The binder covered a largely helical surface of the target, a DUF4298 domain-containing protein from Pseudomonadota. Aromatic side chains made up much of this patch, with polar and charged residues, mostly acidic, around them.

Target sequence: MLSEQRLQQIAKMENILNQAEALMAEMEALQEKWQALQPEMGELFEYYFNGDWREDYAAFDEGEIPAGTPCGVLSEDAVYNLVASQQGIAETWIELAEKVQK

The starting design, a 93-residue minibinder: SERARKAAEFMEFFIKVVLRKFEELLEEHEGGRELVERIEEVLRRAREEGLSADELEEKLAEVLADVDDEDVYREYKKTVGVFRYFEKNILGR

Structure prediction before any mutation:
Amino acid sequence: MLSEQRLQQIAKMENILNQAEALMAEMEALQEKWQALQPEMGELFEYYFNGDWREDYAAFDEGEIPAGTPCGVLSEDAVYNLVASQQGIAETWIELAEKVQK
Amino acid sequence: SERARKAAEFMEFFIKVVLRKFEELLEEHEGGRELVERIEEVLRRAREEGLSADELEEKLAEVLADVDDEDVYREYKKTVGVFRYFEKNILGR
Repeated sequence: MLSEQRLQQIAKMENILNQAEALMAEMEALQEKWQALQPEMGELFEYYFNGDWREDYAAFDEGEIPAGTPCGVLSEDAVYNLVASQQGIAETWIELAEKVQK
Repeated sequence: SERARKAAEFMEFFIKVVLRKFEELLEEHEGGRELVERIEEVLRRAREEGLSADELEEKLAEVLADVDDEDVYREYKKTVGVFRYFEKNILGR
């Protein structure tokens, strides 16, 4: 019969395993969603950097967009902050990958 | 070309947005006006000399080396991150 101390250690390791497995499953799901959204995010970023965003932003500023039209995309910072967020997340994932695999 | 013109226009907008953000964050800092002026000089060099994202990161880090402020550091990271995306995906470097 295993000692009580050994059984407590087994229970602790079991709990760690369960938490880690759940986290990995969530991570895999989020990664799949992020990969799937890449073409649409790219289209949004092309609109912002190299498309008509600045013209539409000026039209918004001049009151040319009908009231009630959802246009948070035309706020000064929304797309800017989204690009910054993606770049920051990518940097952290590179660091994590290096830690785990090296 | 139309793409090159749009990229140059974005760069002017980028400089304005970044300077406004750092002016707000550095307003209460000792020497904040001088720091904003130095940031502006770096950003103008990035536009006129075609600095890489790595060069921009290094030069902005030099300007902000003595600033111990989490919000300023976060904005610095955002600035470099956005420029790095722009350099790779829009400018094609």

The binder met this surface with helices 1 and 4. All structures and effects on binding described here came from computation, not experiment. Each step made a substitution in the template, the best design up to that point, and was compared with it.

## Step 1: Val82→Leu

Val82, in binder helix 4, sat against the target's Phe49, Tyr80, Val83 and Ala84. The leucine variant's predicted binding was judged worse. Leucine lost the Ala84 contact, and packing shifted along binder helix 1, suggesting that the longer side chain fitted this enclosed site poorly.

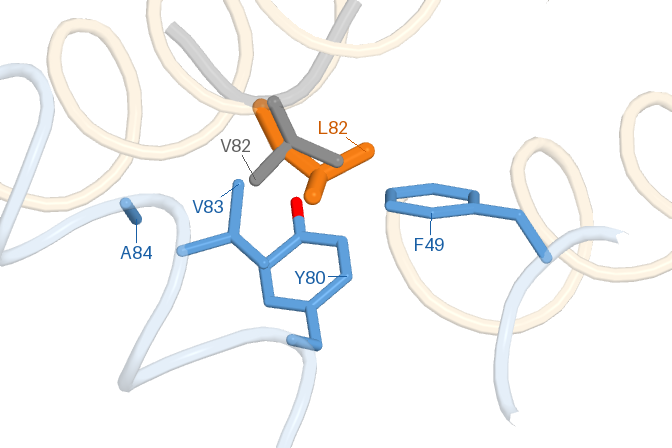
Val82→Leu beside Phe49, Tyr80, Val83 and Ala84, with the old side chain gray, the new one orange and target residues blue. Only one of the repeated predictions is pictured each time, with dashes for its possible hydrogen bonds; a bond that most other predictions lack is treated as absent in the text.

## Step 2: Phe10→Leu

Phe10, in binder helix 1, lay against the target's Tyr48 and Phe49. With leucine, modelled engagement waned. Only the Phe49 contact remained, and the binder's Lys6 lost its hold on target Asn50, Gly51 and Glu55. A flat ring probably suited these aromatic neighbours better.

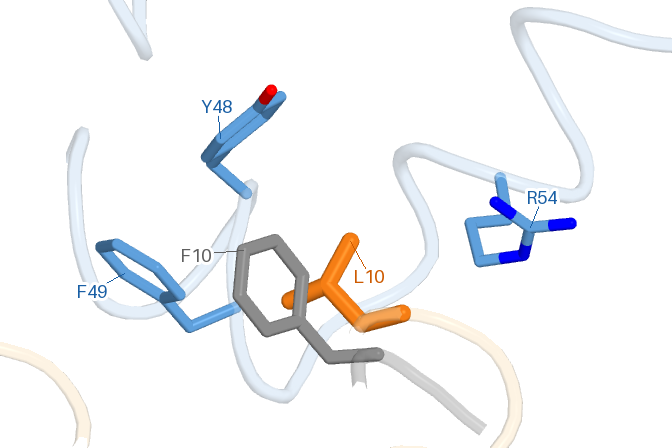
Phe10→Leu with target Tyr48, Phe49 and Arg54.

## Step 3: Tyr85→Trp

Tyr85, in binder helix 4, touched the target's Phe45, Phe49, Val83 and Gln87. Tryptophan was predicted to leave the binder holding less tightly. It kept the same partners, so the contacts did not explain the decline.

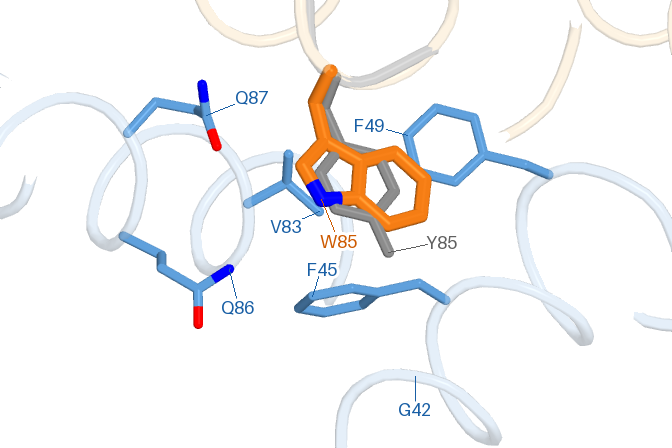
Tyr85→Trp with target Phe45, Phe49, Val83 and Gln87 among its neighbours.

## Step 4: Phe13→Trp

Phe13, in binder helix 1, rested on the target's Tyr48, Trp53 and Arg54. Computed binding was better with tryptophan, and this variant became the template. The new side chain kept Trp53 and Arg54, reached target Tyr57 and Glu76, and hydrogen-bonded to Tyr48. Its broader ring probably covered more of this aromatic patch.

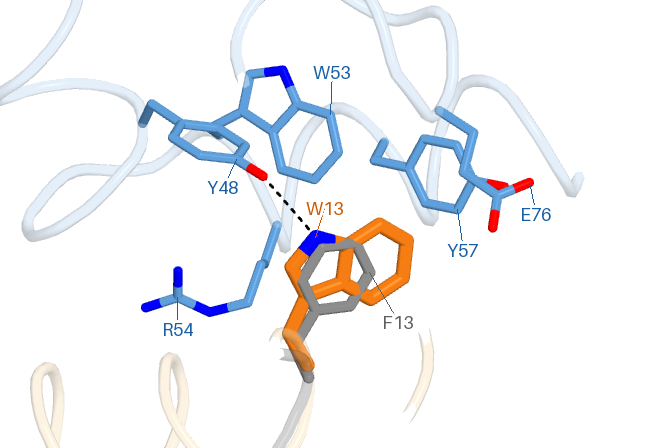
Phe13→Trp with target Tyr48, Trp53, Arg54, Tyr57 and Glu76.

## Step 5: Glu41→Gly

Glu41, in binder helix 2, had no lasting contact with the target. Predicted engagement persisted essentially unchanged, and the template was kept. Glycine made no contact either, and although it tends to destabilize helices, no cost appeared at the interface.

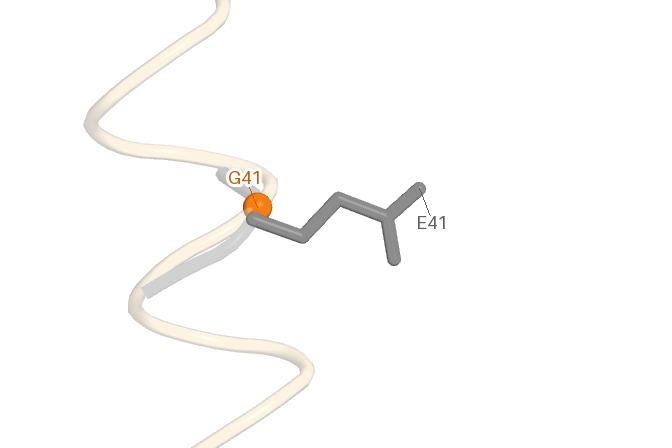
Glu41→Gly, with no target residue near enough to draw.

## Step 6: Lys6→Arg

Lys6, in binder helix 1, touched the target's Asn50, formed backbone hydrogen bonds with Gly51 and Arg54, and paired with Glu55. Arginine was expected to bind about as tightly and was not adopted. It preserved these interactions and added a salt bridge to target Asp52. Either positive side chain apparently served this acidic edge.

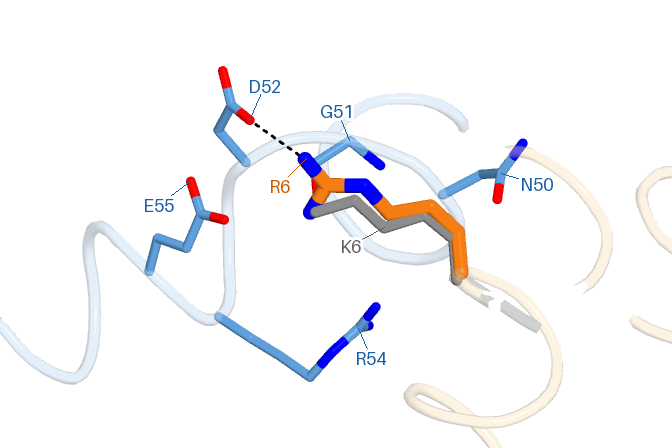
Lys6→Arg with target Asn50, Gly51, Asp52, Arg54 and Glu55.

## Step 7: Val17→Leu

In the template, Val17 of binder helix 1 touched the target's Tyr80. The leucine variant's predicted binding was judged better, making it the new template. Leucine spanned target Glu76 and Tyr80. The binder's Val18 and Glu75 also engaged Tyr80, and its Lys78 hydrogen-bonded to target Asn81, although Trp13 lost its hydrogen bond. The extra reach may have seated the binder more snugly around Tyr80.

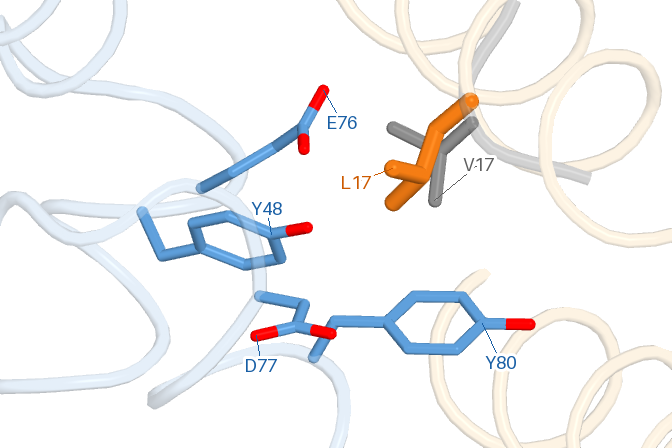
Val17→Leu with target Tyr48, Glu76, Asp77 and Tyr80.

## Step 8: Leu19→Ala

Leu19 lay in binder helix 1 but made no stable contact with the target. Modelled engagement held level with alanine, and the template stood. Alanine was likewise uninvolved, so the trimmed bulk probably mattered little to the interface.

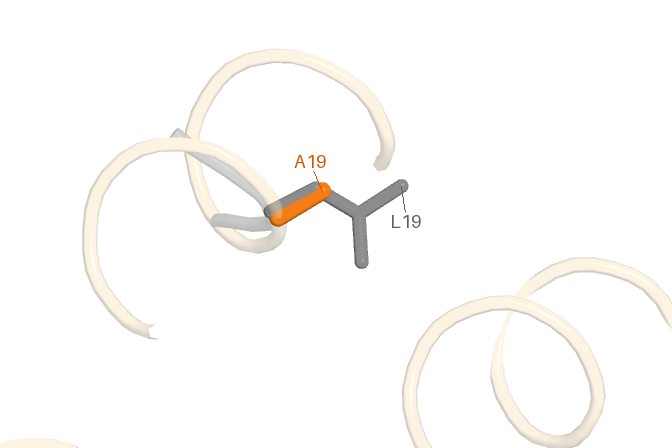
Leu19→Ala, with no target residue within drawing range.

## Step 9: Lys6→Arg

This substitution recurred on the template carrying Leu17, where the binder's Lys6 still engaged target Asn50, Gly51, Arg54 and Glu55. Binding was again expected to be about as tight, and lysine stayed. Arginine gave up Gly51 and traded Glu55 for Asp52, suggesting some freedom in the choice of acidic partner.

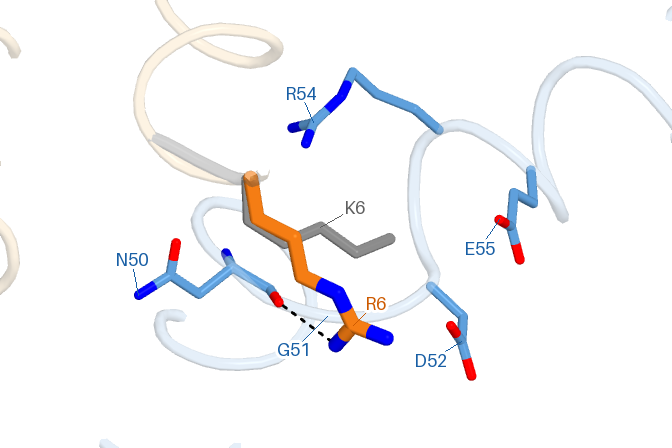
Lys6→Arg near target Asn50, Gly51, Asp52, Arg54 and Glu55.

## Step 10: Phe86→Leu

Phe86, in binder helix 4, leaned on the target's Phe49. Computed binding was worse with leucine. It still touched Phe49, but the binder's Lys6 lost its hydrogen bonds to target Gly51 and Arg54. Ring-to-ring packing may have helped hold this end of the interface in position.

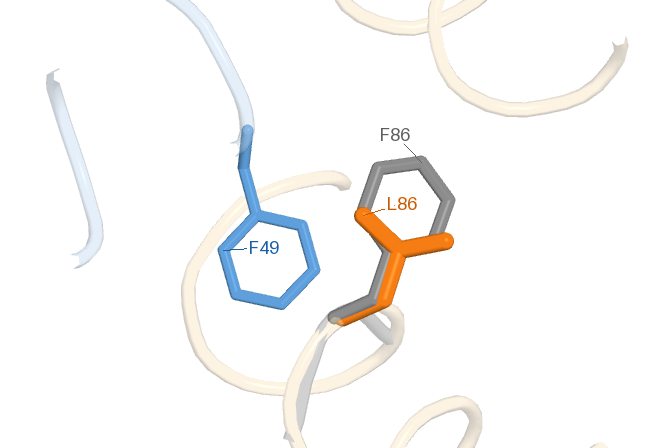
Phe86→Leu with target Phe49.

## Step 11: Phe10→Met

The binder's Phe10 still lay against target Tyr48 and Phe49. With methionine, predicted engagement weakened. Methionine kept both partners and added target Arg54, while the binder's Lys6 lost its links to Arg54 and Glu55. Taken with the leucine result, this suggested that the ring's shape mattered beyond simply reaching the same residues.

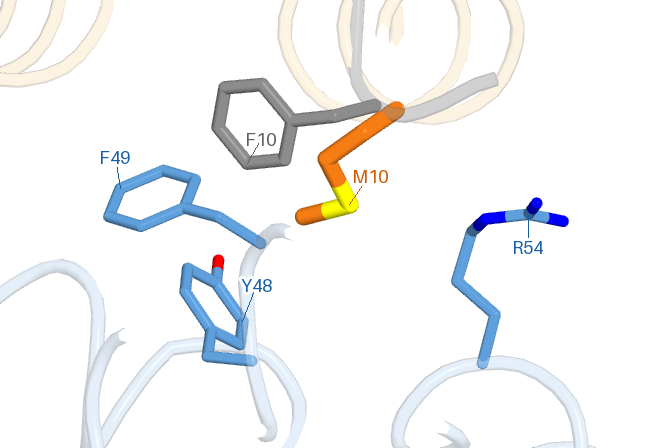
Phe10→Met with target Tyr48, Phe49 and Arg54.

## Step 12: His29→Phe

His29, in a binder loop, stayed clear of the target. Phenylalanine was predicted to leave binding about as tight, so histidine remained. The new ring found no partner, and hydrophobic surface away from the interface presumably had little to offer.

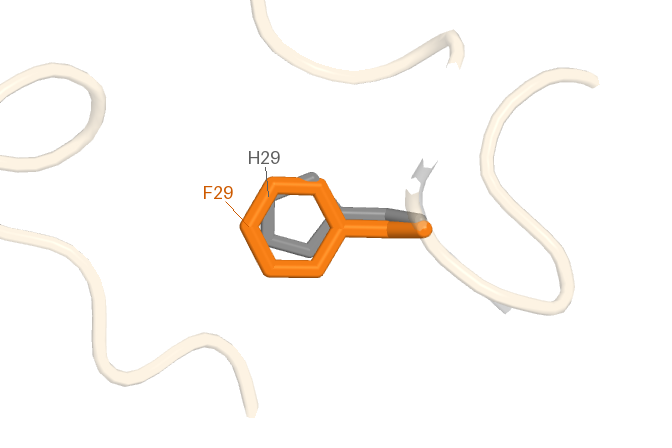
His29→Phe, with no target residue close enough to show.

## Step 13: Arg3→Lys

Arg3, early in binder helix 1, formed a salt bridge with the target's Glu46 and touched Asn50. The lysine variant's computed binding was judged equivalent, and arginine was retained. Lysine kept the salt bridge but lost Asn50, so that packing contact probably contributed little.

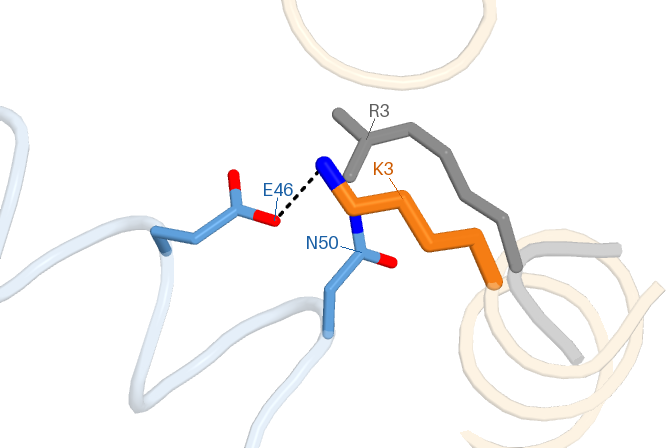
Arg3→Lys with target Glu46 and Asn50.

## Step 14: Asn89→Lys

Asn89, in binder helix 4, had no consistent target partner. Modelled engagement was much the same with lysine, leaving the template in place. Lysine also found no partner, which suggested that an acidic target alone was no reason to add positive charge.

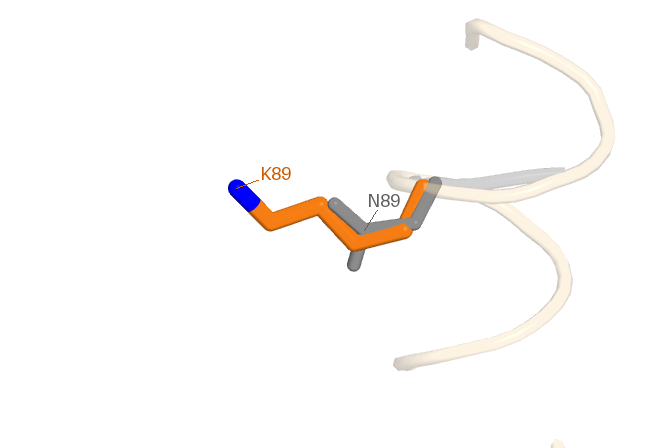
Asn89→Lys, with no target residue near enough to appear.

## Step 15: Val18→Phe

Val18, in binder helix 1, touched the target's Tyr80. Phenylalanine was expected to loosen binding. It made no lasting target contact, and the binder's Phe14 also lost Tyr80, although its Thr79 gained a hydrogen bond there. The bulky ring probably disturbed the packing around this tyrosine.

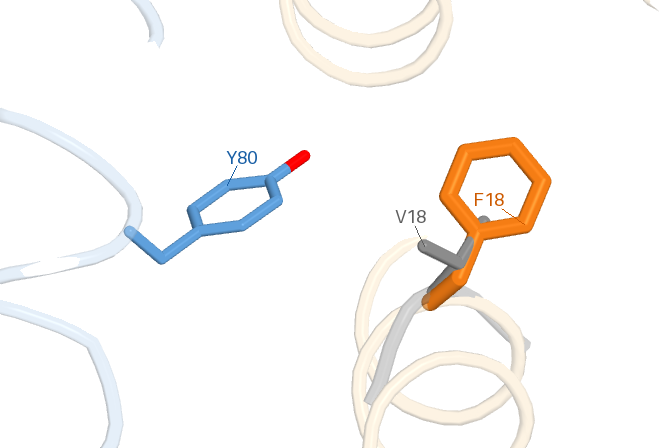
Val18→Phe with target Tyr80.

## Step 16: Glu9→Arg

Glu9, in binder helix 1, only grazed the target's Arg54. Predicted binding with arginine was about equal, and the substitution was not kept. Arginine formed a salt bridge with target Glu55, but the binder's Lys6 lost its bond to Arg54, and its Val18 and Glu75 let go of Tyr80. Gains and losses may have cancelled.

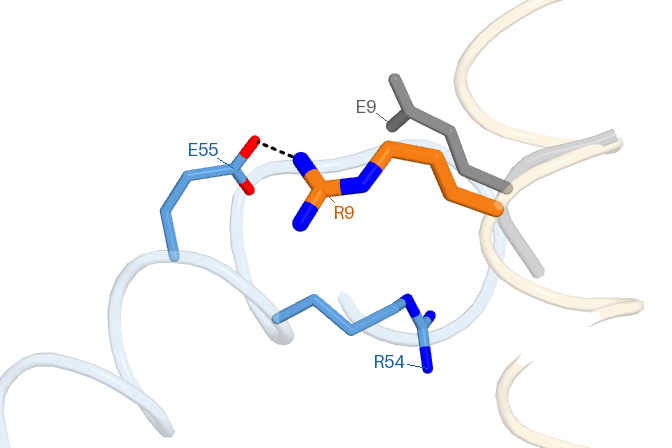
Glu9→Arg with target Arg54 and Glu55.

## Step 17: Lys21→Pro

Lys21, in binder helix 1, paired with the target's Asp77 and lay along Tyr80. Computed engagement waned with proline. Both contacts vanished, as did those from the binder's Val18 and Glu75 to Tyr80. Proline removed the charge and may also have distorted the helix, and these effects could not be separated.

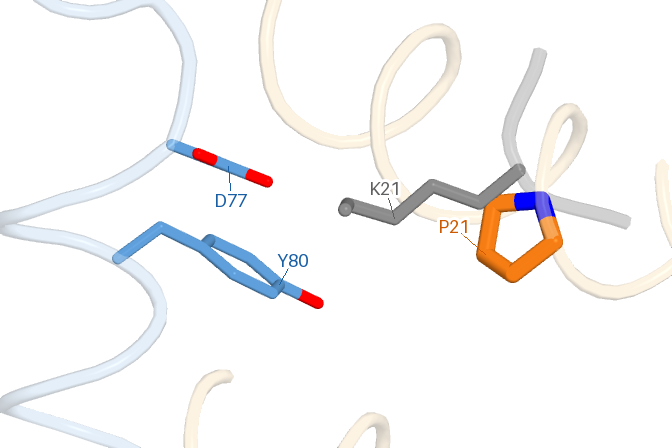
Lys21→Pro with target Asp77 and Tyr80.

## Step 18: Phe14→Tyr

Phe14, in binder helix 1, packed against the target's Tyr80. Tyrosine was predicted to bind about as tightly, and phenylalanine stayed. The ring kept its contact, while the added hydroxyl apparently found no useful partner.

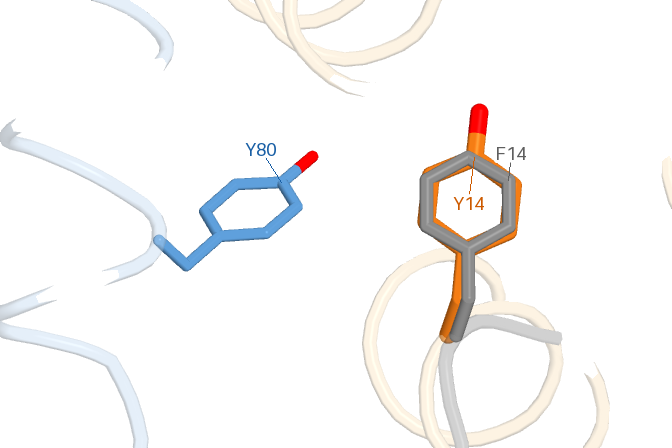
Phe14→Tyr with target Tyr80.

## What the target wanted

The best design was the template from step 7, carrying Phe13→Trp + Val17→Leu. Its predicted binding was far better than that of the start, and its interface was modelled with confidence.

Final sequence: SERARKAAEFMEWFIKLVLRKFEELLEEHEGGRELVERIEEVLRRAREEGLSADELEEKLAEVLADVDDEDVYREYKKTVGVFRYFEKNILGR

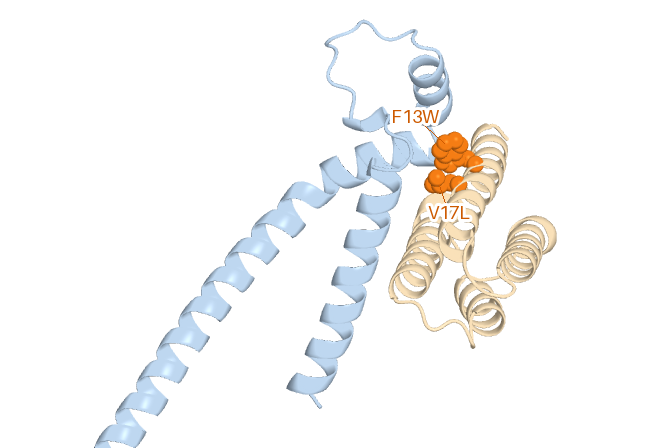
The whole final complex, with the target pale blue, the binder pale orange and side chains differing from the start as orange spheres.

The predictions favored a hydrophobic core fitted to the target's aromatic residues. Around target Phe49, they preferred phenylalanine at binder positions 10 and 86, compact valine at 82 and tyrosine at 85. Extra size paid at binder position 13, where tryptophan spread across target Trp53, Arg54 and Tyr57, and at 17, where leucine bridged target Glu76 and Tyr80. Beside Tyr80, the binder did well with valine at 18 and either phenylalanine or tyrosine at 14.

At the rim, lysine and arginine served equally at binder positions 3 and 6, and the binder's Lys21 paired with target Asp77. Binder Arg20 and Lys77 also formed salt bridges, to target Glu76 and Glu91, but were never varied.

The predictions argued against replacing the rings at binder positions 10 and 86 with aliphatic chains, enlarging 18, 82 or 85, and placing proline at 21. Substitutions at positions that did not touch the target brought no predicted gain.